Q: The target is a CRM domain-containing protein from Pseudomonadota.

Target sequence: MLQISSAQRRELRAKAHDLNPVVSIAENGLTEGVLKEIEMNLNAHELIKIRVYGDSRENRLAYYEQICARLGAAPVQHIGKLLVVFRPIPAEIAAVNAKKAPKPRRPIPAAPRKSKRAFQG

Starting minibinder: GEDEKEEAKNEKNIERLMKQFYRLYKKVEEMIKNGDGDPKEIEKAYKKLRKIRRKLRRAMEAQRQ

Predicted starting complex, target first:
Amino acid sequence: MLQISSAQRRELRAKAHDLNPVVSIAENGLTEGVLKEIEMNLNAHELIKIRVYGDSRENRLAYYEQICARLGAAPVQHIGKLLVVFRPIPAEIAAVNAKKAPKPRRPIPAAPRKSKRAFQG
Amino acid sequence: GEDEKEEAKNEKNIERLMKQFYRLYKKVEEMIKNGDGDPKEIEKAYKKLRKIRRKLRRAMEAQRQ
């Protein structure tokens, strides 16, 4: 399961608002064919919306967890019968999961600073 | 007919692109996870994944026509 920051999740929710569902999960549930279709759409679009037919919230949560776990996707939003998932290209995954670039070296100094030479024997 | 042949050829192309994407995706994921991947190689693979994604989007759009 991909981890994303709160700020990134908020941005993705905003982007997802206007998306139409591209995959449906119907009475047959989360079949291998449905999973393949979800992955095709994740590979093509990274951020997608999935519609689930049925009233069971427990089933929708189970599908959501399975999709994210099996495909390495991040859960973005679950609203009613809609599931929003996100899976970016791996370079972006590394940026999402790891801290941004290594600890910044000292920025180009704008002004001299008092340096301490702490060499004590 | 010919339309069915063309759709089958396009589906085969989509399957090929999916395999290429998956293999490269996993390769990059491993390089990042191990932390010793060459940054130039990771960037090169990332650009290739974006190109495959673009081809996949076009093939999926063609399937719906």

A: Every structure and binding outcome here is a computed prediction, and none is measured.

Q: Is predicted binding lost with L49F, in the binder's second helix?

A: No, it's predicted to improve. Leu49 rests against the target's Ile89, while phenylalanine keeps that contact and also reaches Pro90. The larger ring probably covers this nonpolar stretch of loop more fully. This mutant becomes the baseline, the design that edits are made on and compared with.

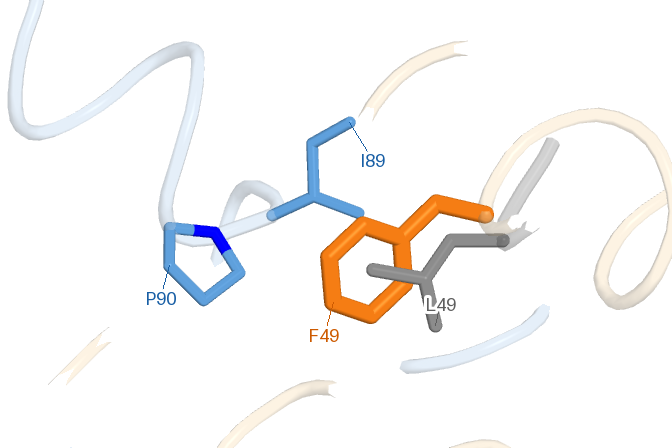
L49F is shown with the old side chain in gray, the new one in orange, and target residues Ile89 and Pro90 in blue. The close-ups each come from a single predicted structure, whose polar contacts are dashed; the text counts only contacts that most of the models share.

Q: Does M18N, in the first helix, weaken predicted binding?

A: Yes, it does. The binder's Met18 lies across target residues Glu39, Met40 and Asn43. Asparagine still touches Met40 and forms a hydrogen bond to Asn43, but gives up Glu39. That bond apparently cannot replace the broader packing of a long, flexible side chain. The baseline keeps Met18.

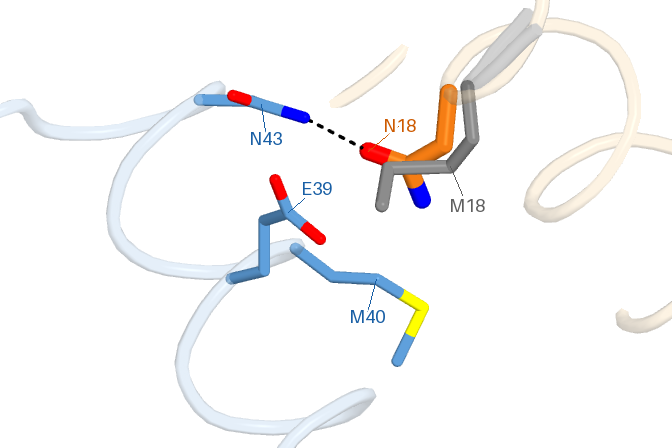
M18N is shown beside target residues Glu39, Met40 and Asn43.

Q: Characterise the effect of M18N together with E43A, in the second helix.

A: Unfavourable: predicted binding suffers. Asn18 makes the same trade, hydrogen bonding to the target's Asn43 and losing Glu39. The binder's own position 43 has no lasting target contact as glutamate or alanine. M18N alone is already a setback, and E43A doesn't rescue it, so neither is kept.

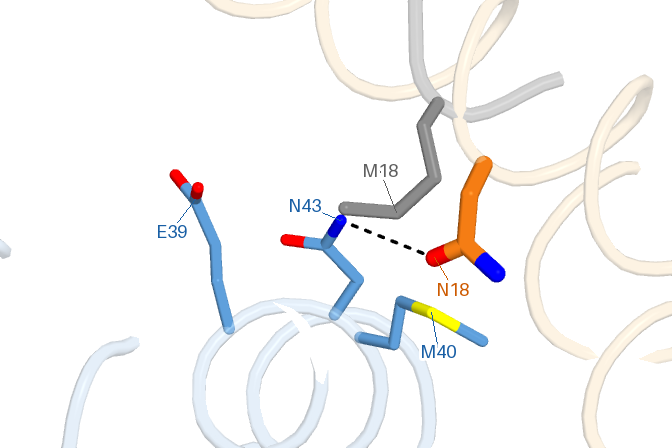
The M18N edit of this pair is shown with target residues Glu39, Met40 and Asn43.

Q: Is predicted binding lost with V28I, in the first helix?

A: Yes, it's expected to decline sharply. The binder's Val28 sits against the target's Pro90, but with isoleucine the binder can't be placed reliably. One extra carbon is a small change, and there are no trustworthy new contacts to explain so large an effect. Val28 stays.

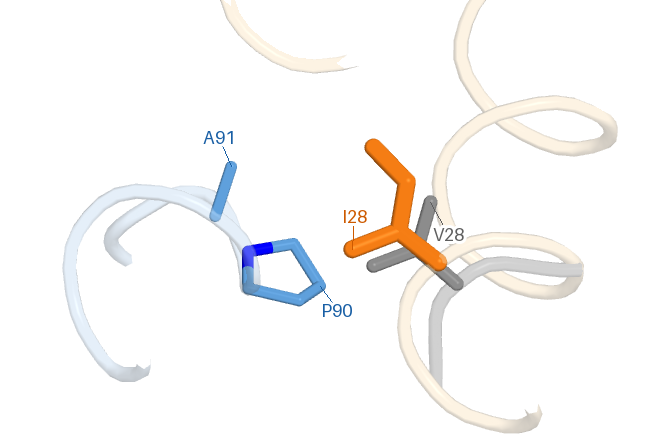
V28I is shown near target residues Pro90 and Ala91.

Q: Do M18V and R53F, one in each helix, weaken predicted binding?

A: Yes, greatly, and no dependable complex emerges. In the baseline, the binder's Arg53 touches the target's Ala44 and forms a salt bridge with Glu46. Phenylalanine cannot pair with that charge, and valine lacks Met18's reach along the target helix. Either edit could be responsible, and both are dropped.

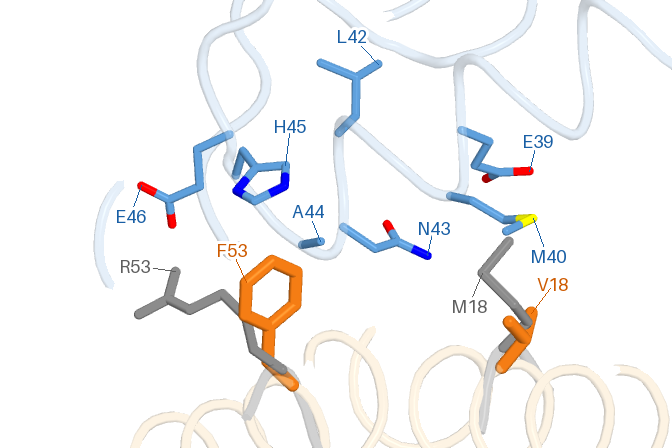
R53F and M18V are overlaid on the earlier design's pose, near target residues including Met40, Asn43, Ala44 and Glu46.

Q: What is the effect of F49Y with R57N, both in the second helix?

A: Very unfavourable: predicted binding suffers badly, and the binder's placement becomes uncertain. Tyrosine adds a polar hydroxyl to the ring that meets the target's Ile89 and Pro90. Asparagine may be too short to replace the binder's Arg57, which lies against the target's Ala44 and His45 and hydrogen bonds to the Ala44 backbone. The effects can't be separated, and the baseline stands.

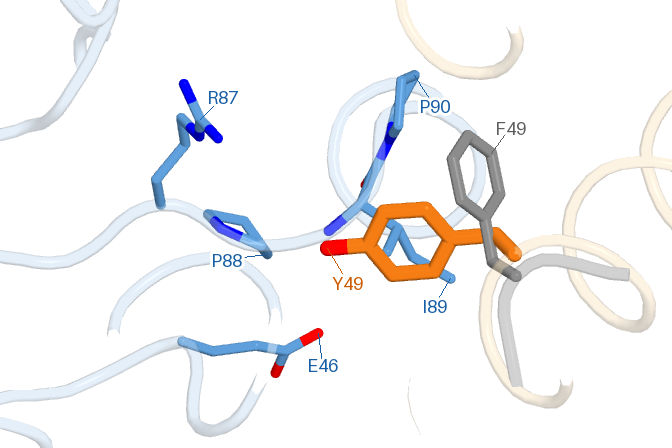
F49Y is overlaid on the earlier design's pose, beside target residues Glu46 and Arg87 through Pro90.

Q: Is predicted binding lost with E29I, in the first helix?

A: Yes, modelled binding declines. The binder's Glu29 only grazes the target's Pro90, whereas isoleucine settles against it, so the contacts don't explain the result. Isoleucine's branched side chain may suit this helical position less well. Glu29 stays.

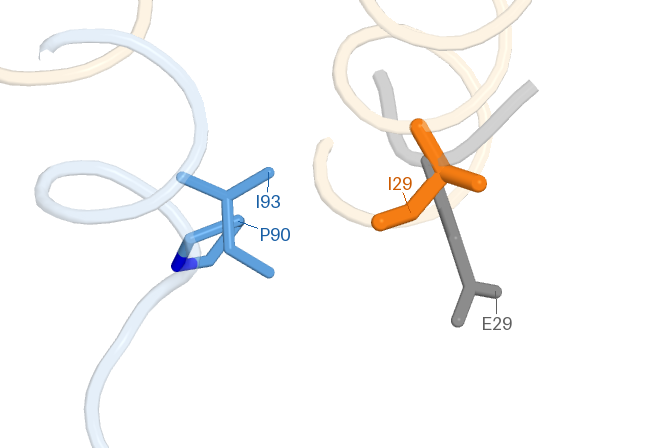
E29I is shown with target residues Pro90 and Ile93.

Q: Do I32K and R57F weaken predicted binding?

A: Yes, severely, leaving no reliable arrangement of the two proteins. Ile32, in the binder's first helix, contacts the target's Pro90 and Ala94, a nonpolar surface that may not welcome a charged lysine. Phenylalanine's side chain cannot supply Arg57's hydrogen bond to the target backbone. Both are plausible costs, and neither edit is kept.

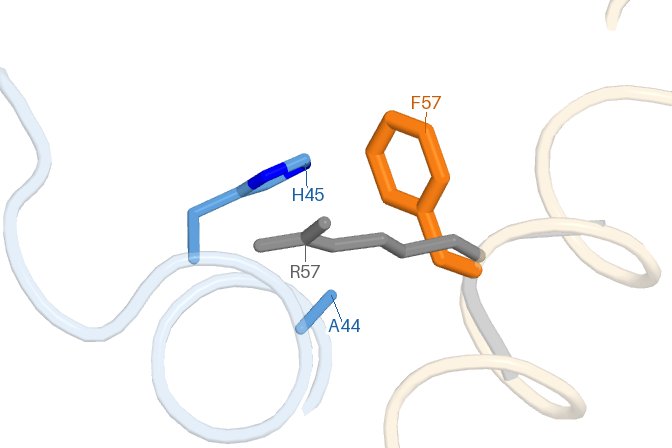
R57F is overlaid on the earlier design's pose, next to target residues Ala44 and His45.

Q: Characterise the effect of M18Q with N34S, both in the first helix.

A: Strongly unfavourable: computed binding falls a long way. Like asparagine, Gln18 touches the target's Met40 and hydrogen bonds to Asn43 but loses Glu39. The binder also shifts, and its Ile14 comes away from Met40. Binder position 34 has no persistent target contact before or after. A polar residue at 18 again looks costly, though N34S may contribute. Both are discarded.

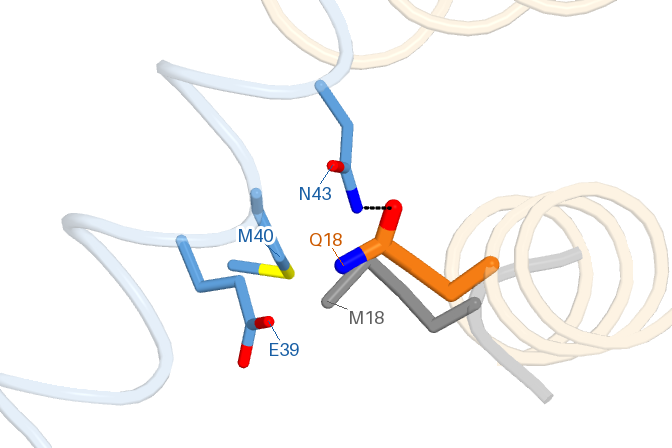
M18Q is shown beside target residues Glu39, Met40 and Asn43.

Q: Is predicted binding lost with E15D and F21Q, in the first helix?

A: Yes, it's predicted to drop steeply, and the binder has no well-defined position. In the baseline, its Glu15 forms a salt bridge with the target's Lys36, and its Phe21 leans on the target's Asn43. Aspartate keeps the charge with less reach, while glutamine removes a broad aromatic face. Which matters more is unresolved, and the baseline is unchanged.

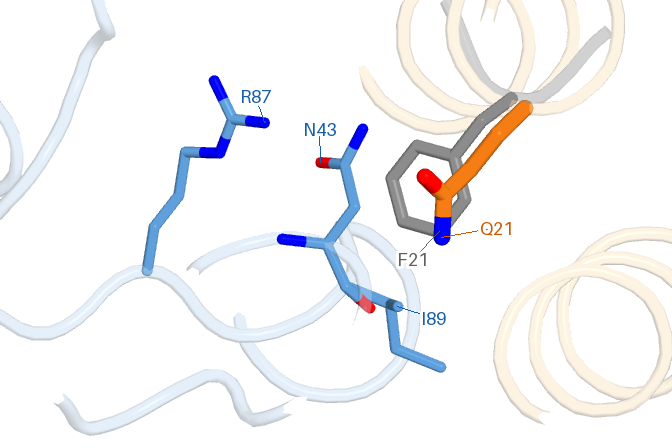
F21Q is overlaid on the earlier design's pose, with target residues Asn43, Arg87 and Ile89.

Q: Do G1S and M60L weaken predicted binding?

A: No, they're predicted to strengthen it. Met60, in the binder's second helix, contacts the target's Met40, Asn41 and Ala44, and leucine keeps just Met40 and Asn41. The binder's first residue, in a loop, has no stable target contact either way. The contacts don't account for the gain. The less flexible leucine may fit more neatly, but neither edit is tested alone. Both enter the baseline.

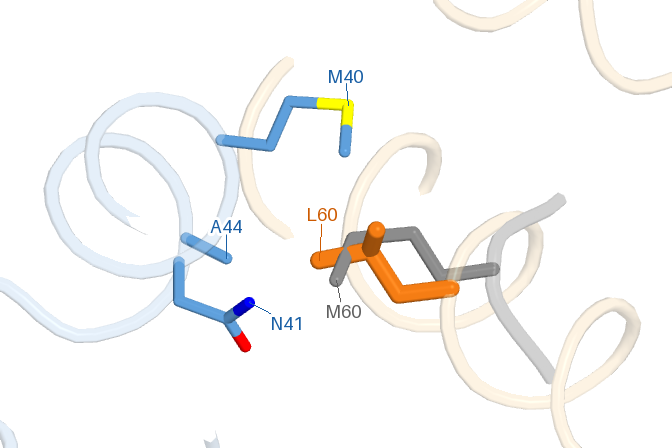
M60L is shown with target residues Met40, Asn41 and Ala44.

Q: How would you characterise R53Y with R57K?

A: Very unfavourable: expected binding suffers heavily, with no credible placement on the target. The binder's Arg53 now touches the target's Asn43, Ala44 and Glu46, and tyrosine would forfeit its salt bridge to Glu46. Lysine retains Arg57's charge but is shorter and may miss the backbone of the target's Ala44. Keeping a positive charge at 57 isn't enough in this pair, so both arginines stay.

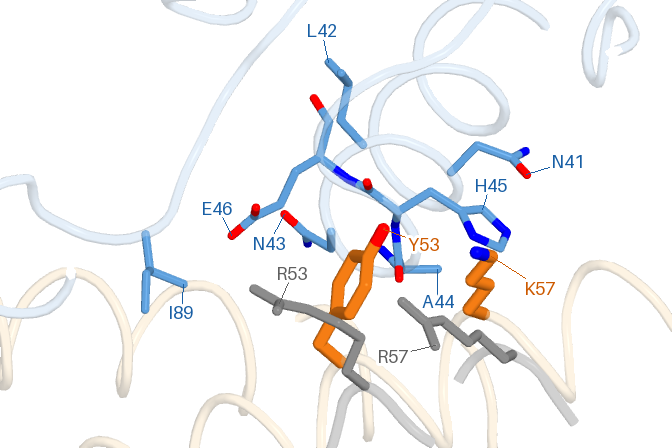
R53Y and R57K are overlaid on the earlier design's pose, near target residues including Asn43, Ala44, His45 and Glu46.

Q: Is predicted binding lost with V28I and F49L together?

A: Yes, computed binding declines greatly. Ile28 contacts the target's Ile93 instead of Pro90, and Leu49 keeps Ile89 but also lets go of Pro90. The binder's Tyr25 gains a hydrogen bond to the backbone of target Pro88, and its Ile32 meets Ile93, without making up the difference. Earlier single edits also favor Val28 and Phe49, possibly for their fit around Pro90, and both remain.

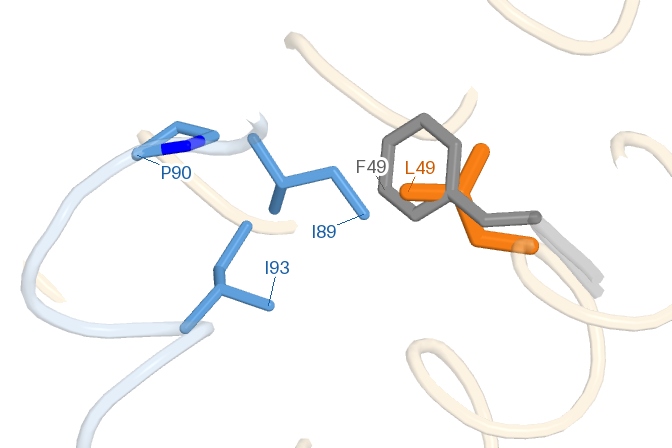
F49L is shown with target residues Ile89, Pro90 and Ile93.

Q: Does I14L, in the first helix, weaken predicted binding?

A: Yes, it does. Both side chains contact the target's Met40, and the binder's Tyr22 even gains packing and a hydrogen bond with the target's Glu39. The contacts offer no clear reason, although isoleucine's shape may match Met40 better. The baseline keeps Ile14.

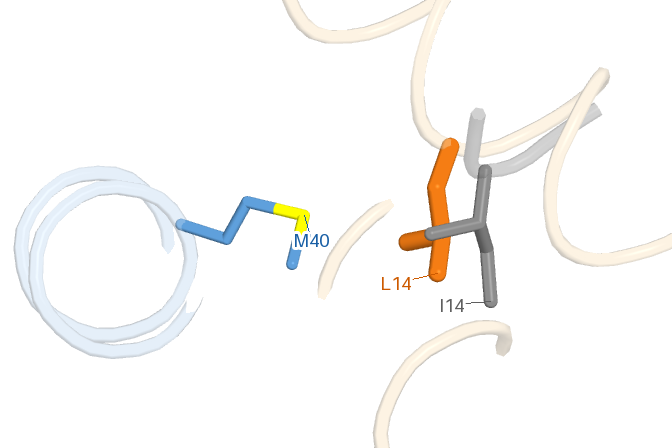
I14L is shown beside target residue Met40.

Q: Characterise the effect of I42L with E43Q, in the second helix.

A: Favourable: predicted binding improves. Neither original residue has a lasting target contact. Now Leu42 brushes the target's Ile93 and Val96, and Gln43 just reaches its Asn97. These light contacts may extend the edge of the interface, or removing a negative charge may help, but the credit can't be divided. Both edits join the baseline.

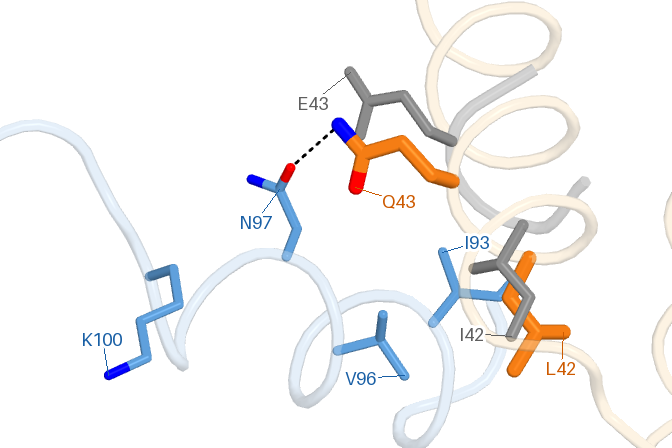
I42L and E43Q are shown with target residues Ile93, Val96, Asn97 and Lys100.

Q: Is predicted binding lost with L56M, in the second helix?

A: Yes, it's expected to fall sharply. Methionine touches the target's Asn43 and Ala44 just as Leu56 does, but the binder's Met18 loses its own contact with Asn43. The longer side chain may disturb this shared packing, though the visible change is small for such a drop. Leu56 stays.

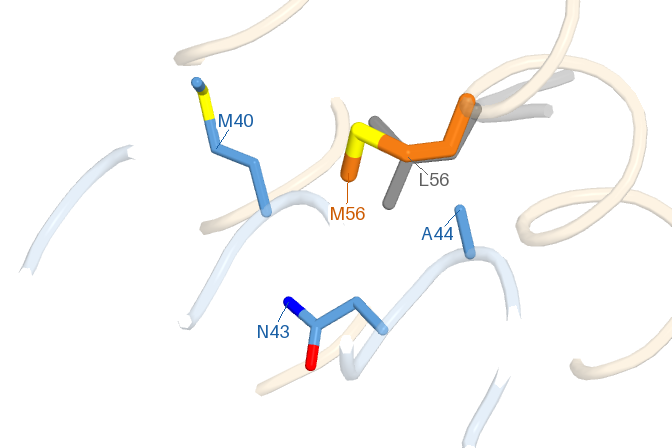
L56M is shown with target residues Met40, Asn43 and Ala44.

Q: Do Q43H and R57L weaken predicted binding?

A: Yes, by a wide margin, and the complex becomes too uncertain to read. Histidine replaces a glutamine that only skims the target's Asn97. Leucine replaces Arg57 against the target's Ala44 and His45, and its side chain cannot hydrogen bond. That looks the likelier cost, but no mutant changes Arg57 alone. Neither edit is carried forward.

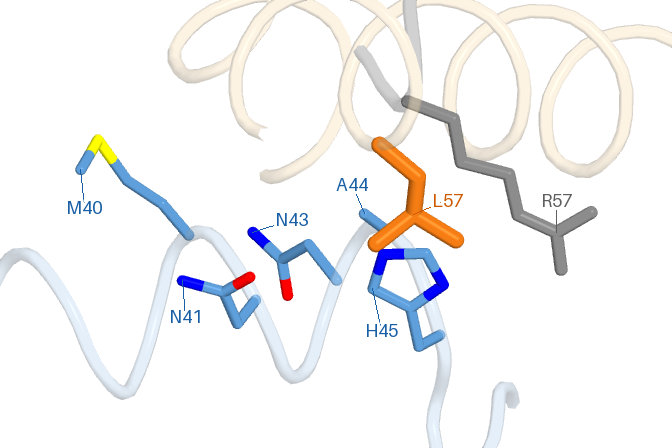
R57L is overlaid on the earlier design's pose, near target residues including Asn41, Ala44 and His45.

Q: What is the effect of Y25Q with E29I, both in the first helix?

A: Unfavourable: modelled binding suffers. In the baseline, Tyr25 rests on the target's Pro90 and Glu29 makes no regular contact, while both replacements touch Pro90 and Ile93. The binder's Tyr22 gains hydrogen bonds to target Glu39 and Asn43, and its Tyr46 trades target Ile89 for Val96. However, binder Met18 loses Glu39 and binder Val28 loses Pro90. The new contacts seem not to repay those displaced, so the baseline holds.

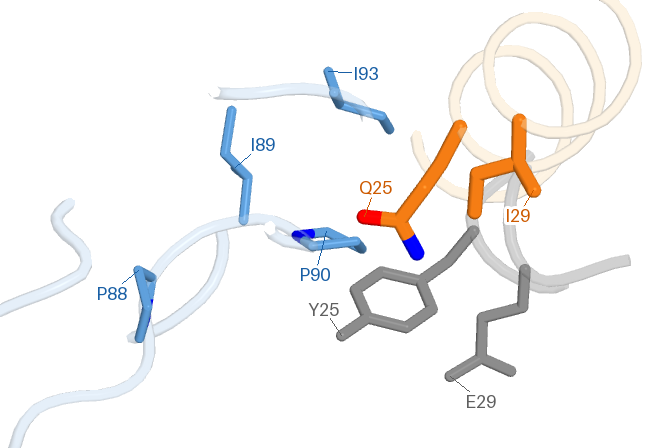
Y25Q and E29I are shown with target residues Pro88, Ile89, Pro90 and Ile93.

Q: Is predicted binding lost with K26A and I32A, in the first helix?

A: Yes, the predicted decline is large. Binder position 26 has no steady hold on the target either way, and position 32 touches the target's Glu92 as isoleucine or alanine. Yet the binder moves, and its Tyr22 gains a hydrogen bond to the target's Asn43. Ile32's bulk may help set the orientation, though K26A could also matter. Neither is kept.

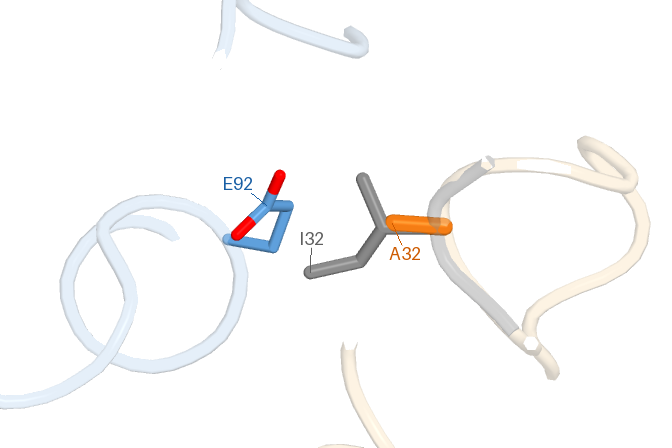
I32A is shown beside target residue Glu92, with the old binder overlaid on the new pose.

Q: Which design comes out best overall?

A: The one carrying G1S, I42L, E43Q, L49F and M60L. It is predicted to bind far better than the starting design, and its interface is modelled with confidence.

Final sequence: SEDEKEEAKNEKNIERLMKQFYRLYKKVEEMIKNGDGDPKELQKAYKKFRKIRRKLRRALEAQRQ

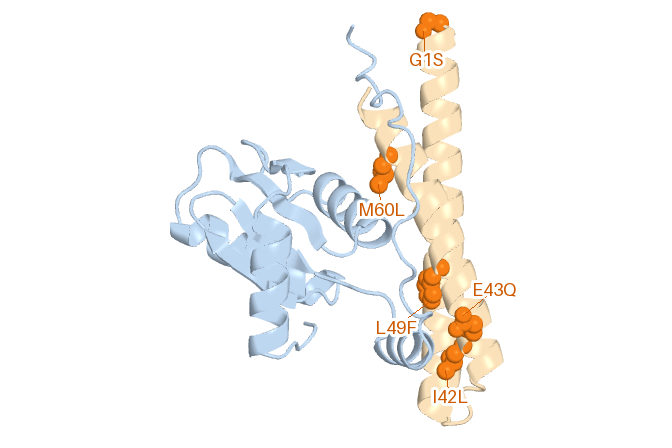
The whole final complex is shown with the target in pale blue, the binder in pale orange and side chains that differ from the start as orange spheres.

Q: What does this target want from a binder?

A: The predictions favor closely fitted, mostly nonpolar side chains on two patches. On the target helix around Met40, Asn43 and Ala44, these are the binder's Ile14, Met18, Phe21, Leu56 and Leu60. On the target's Ile89 and Pro90 and the helix that follows, they are the binder's aromatic Tyr25, Tyr46 and Phe49, with a compact Val28 and a bulkier Ile32. Phe49 is the only gain traced to a single edit, while Leu42 and Gln43 help as a pair at the rim.

They also favor arginine at binder positions 53 and 57, where Arg53 pairs with the target's Glu46 and Arg57 hydrogen bonds to the backbone of its Ala44. Every mutant lacking either fares far worse, although each carries a second edit.

They argue against polar amides at binder position 18 and isoleucine at 29, and against assuming that similar residues are interchangeable: I14L lowers predicted binding, and V28I and L56M lower it greatly. Extra contacts are no guarantee of a predicted gain, especially when they displace existing packing.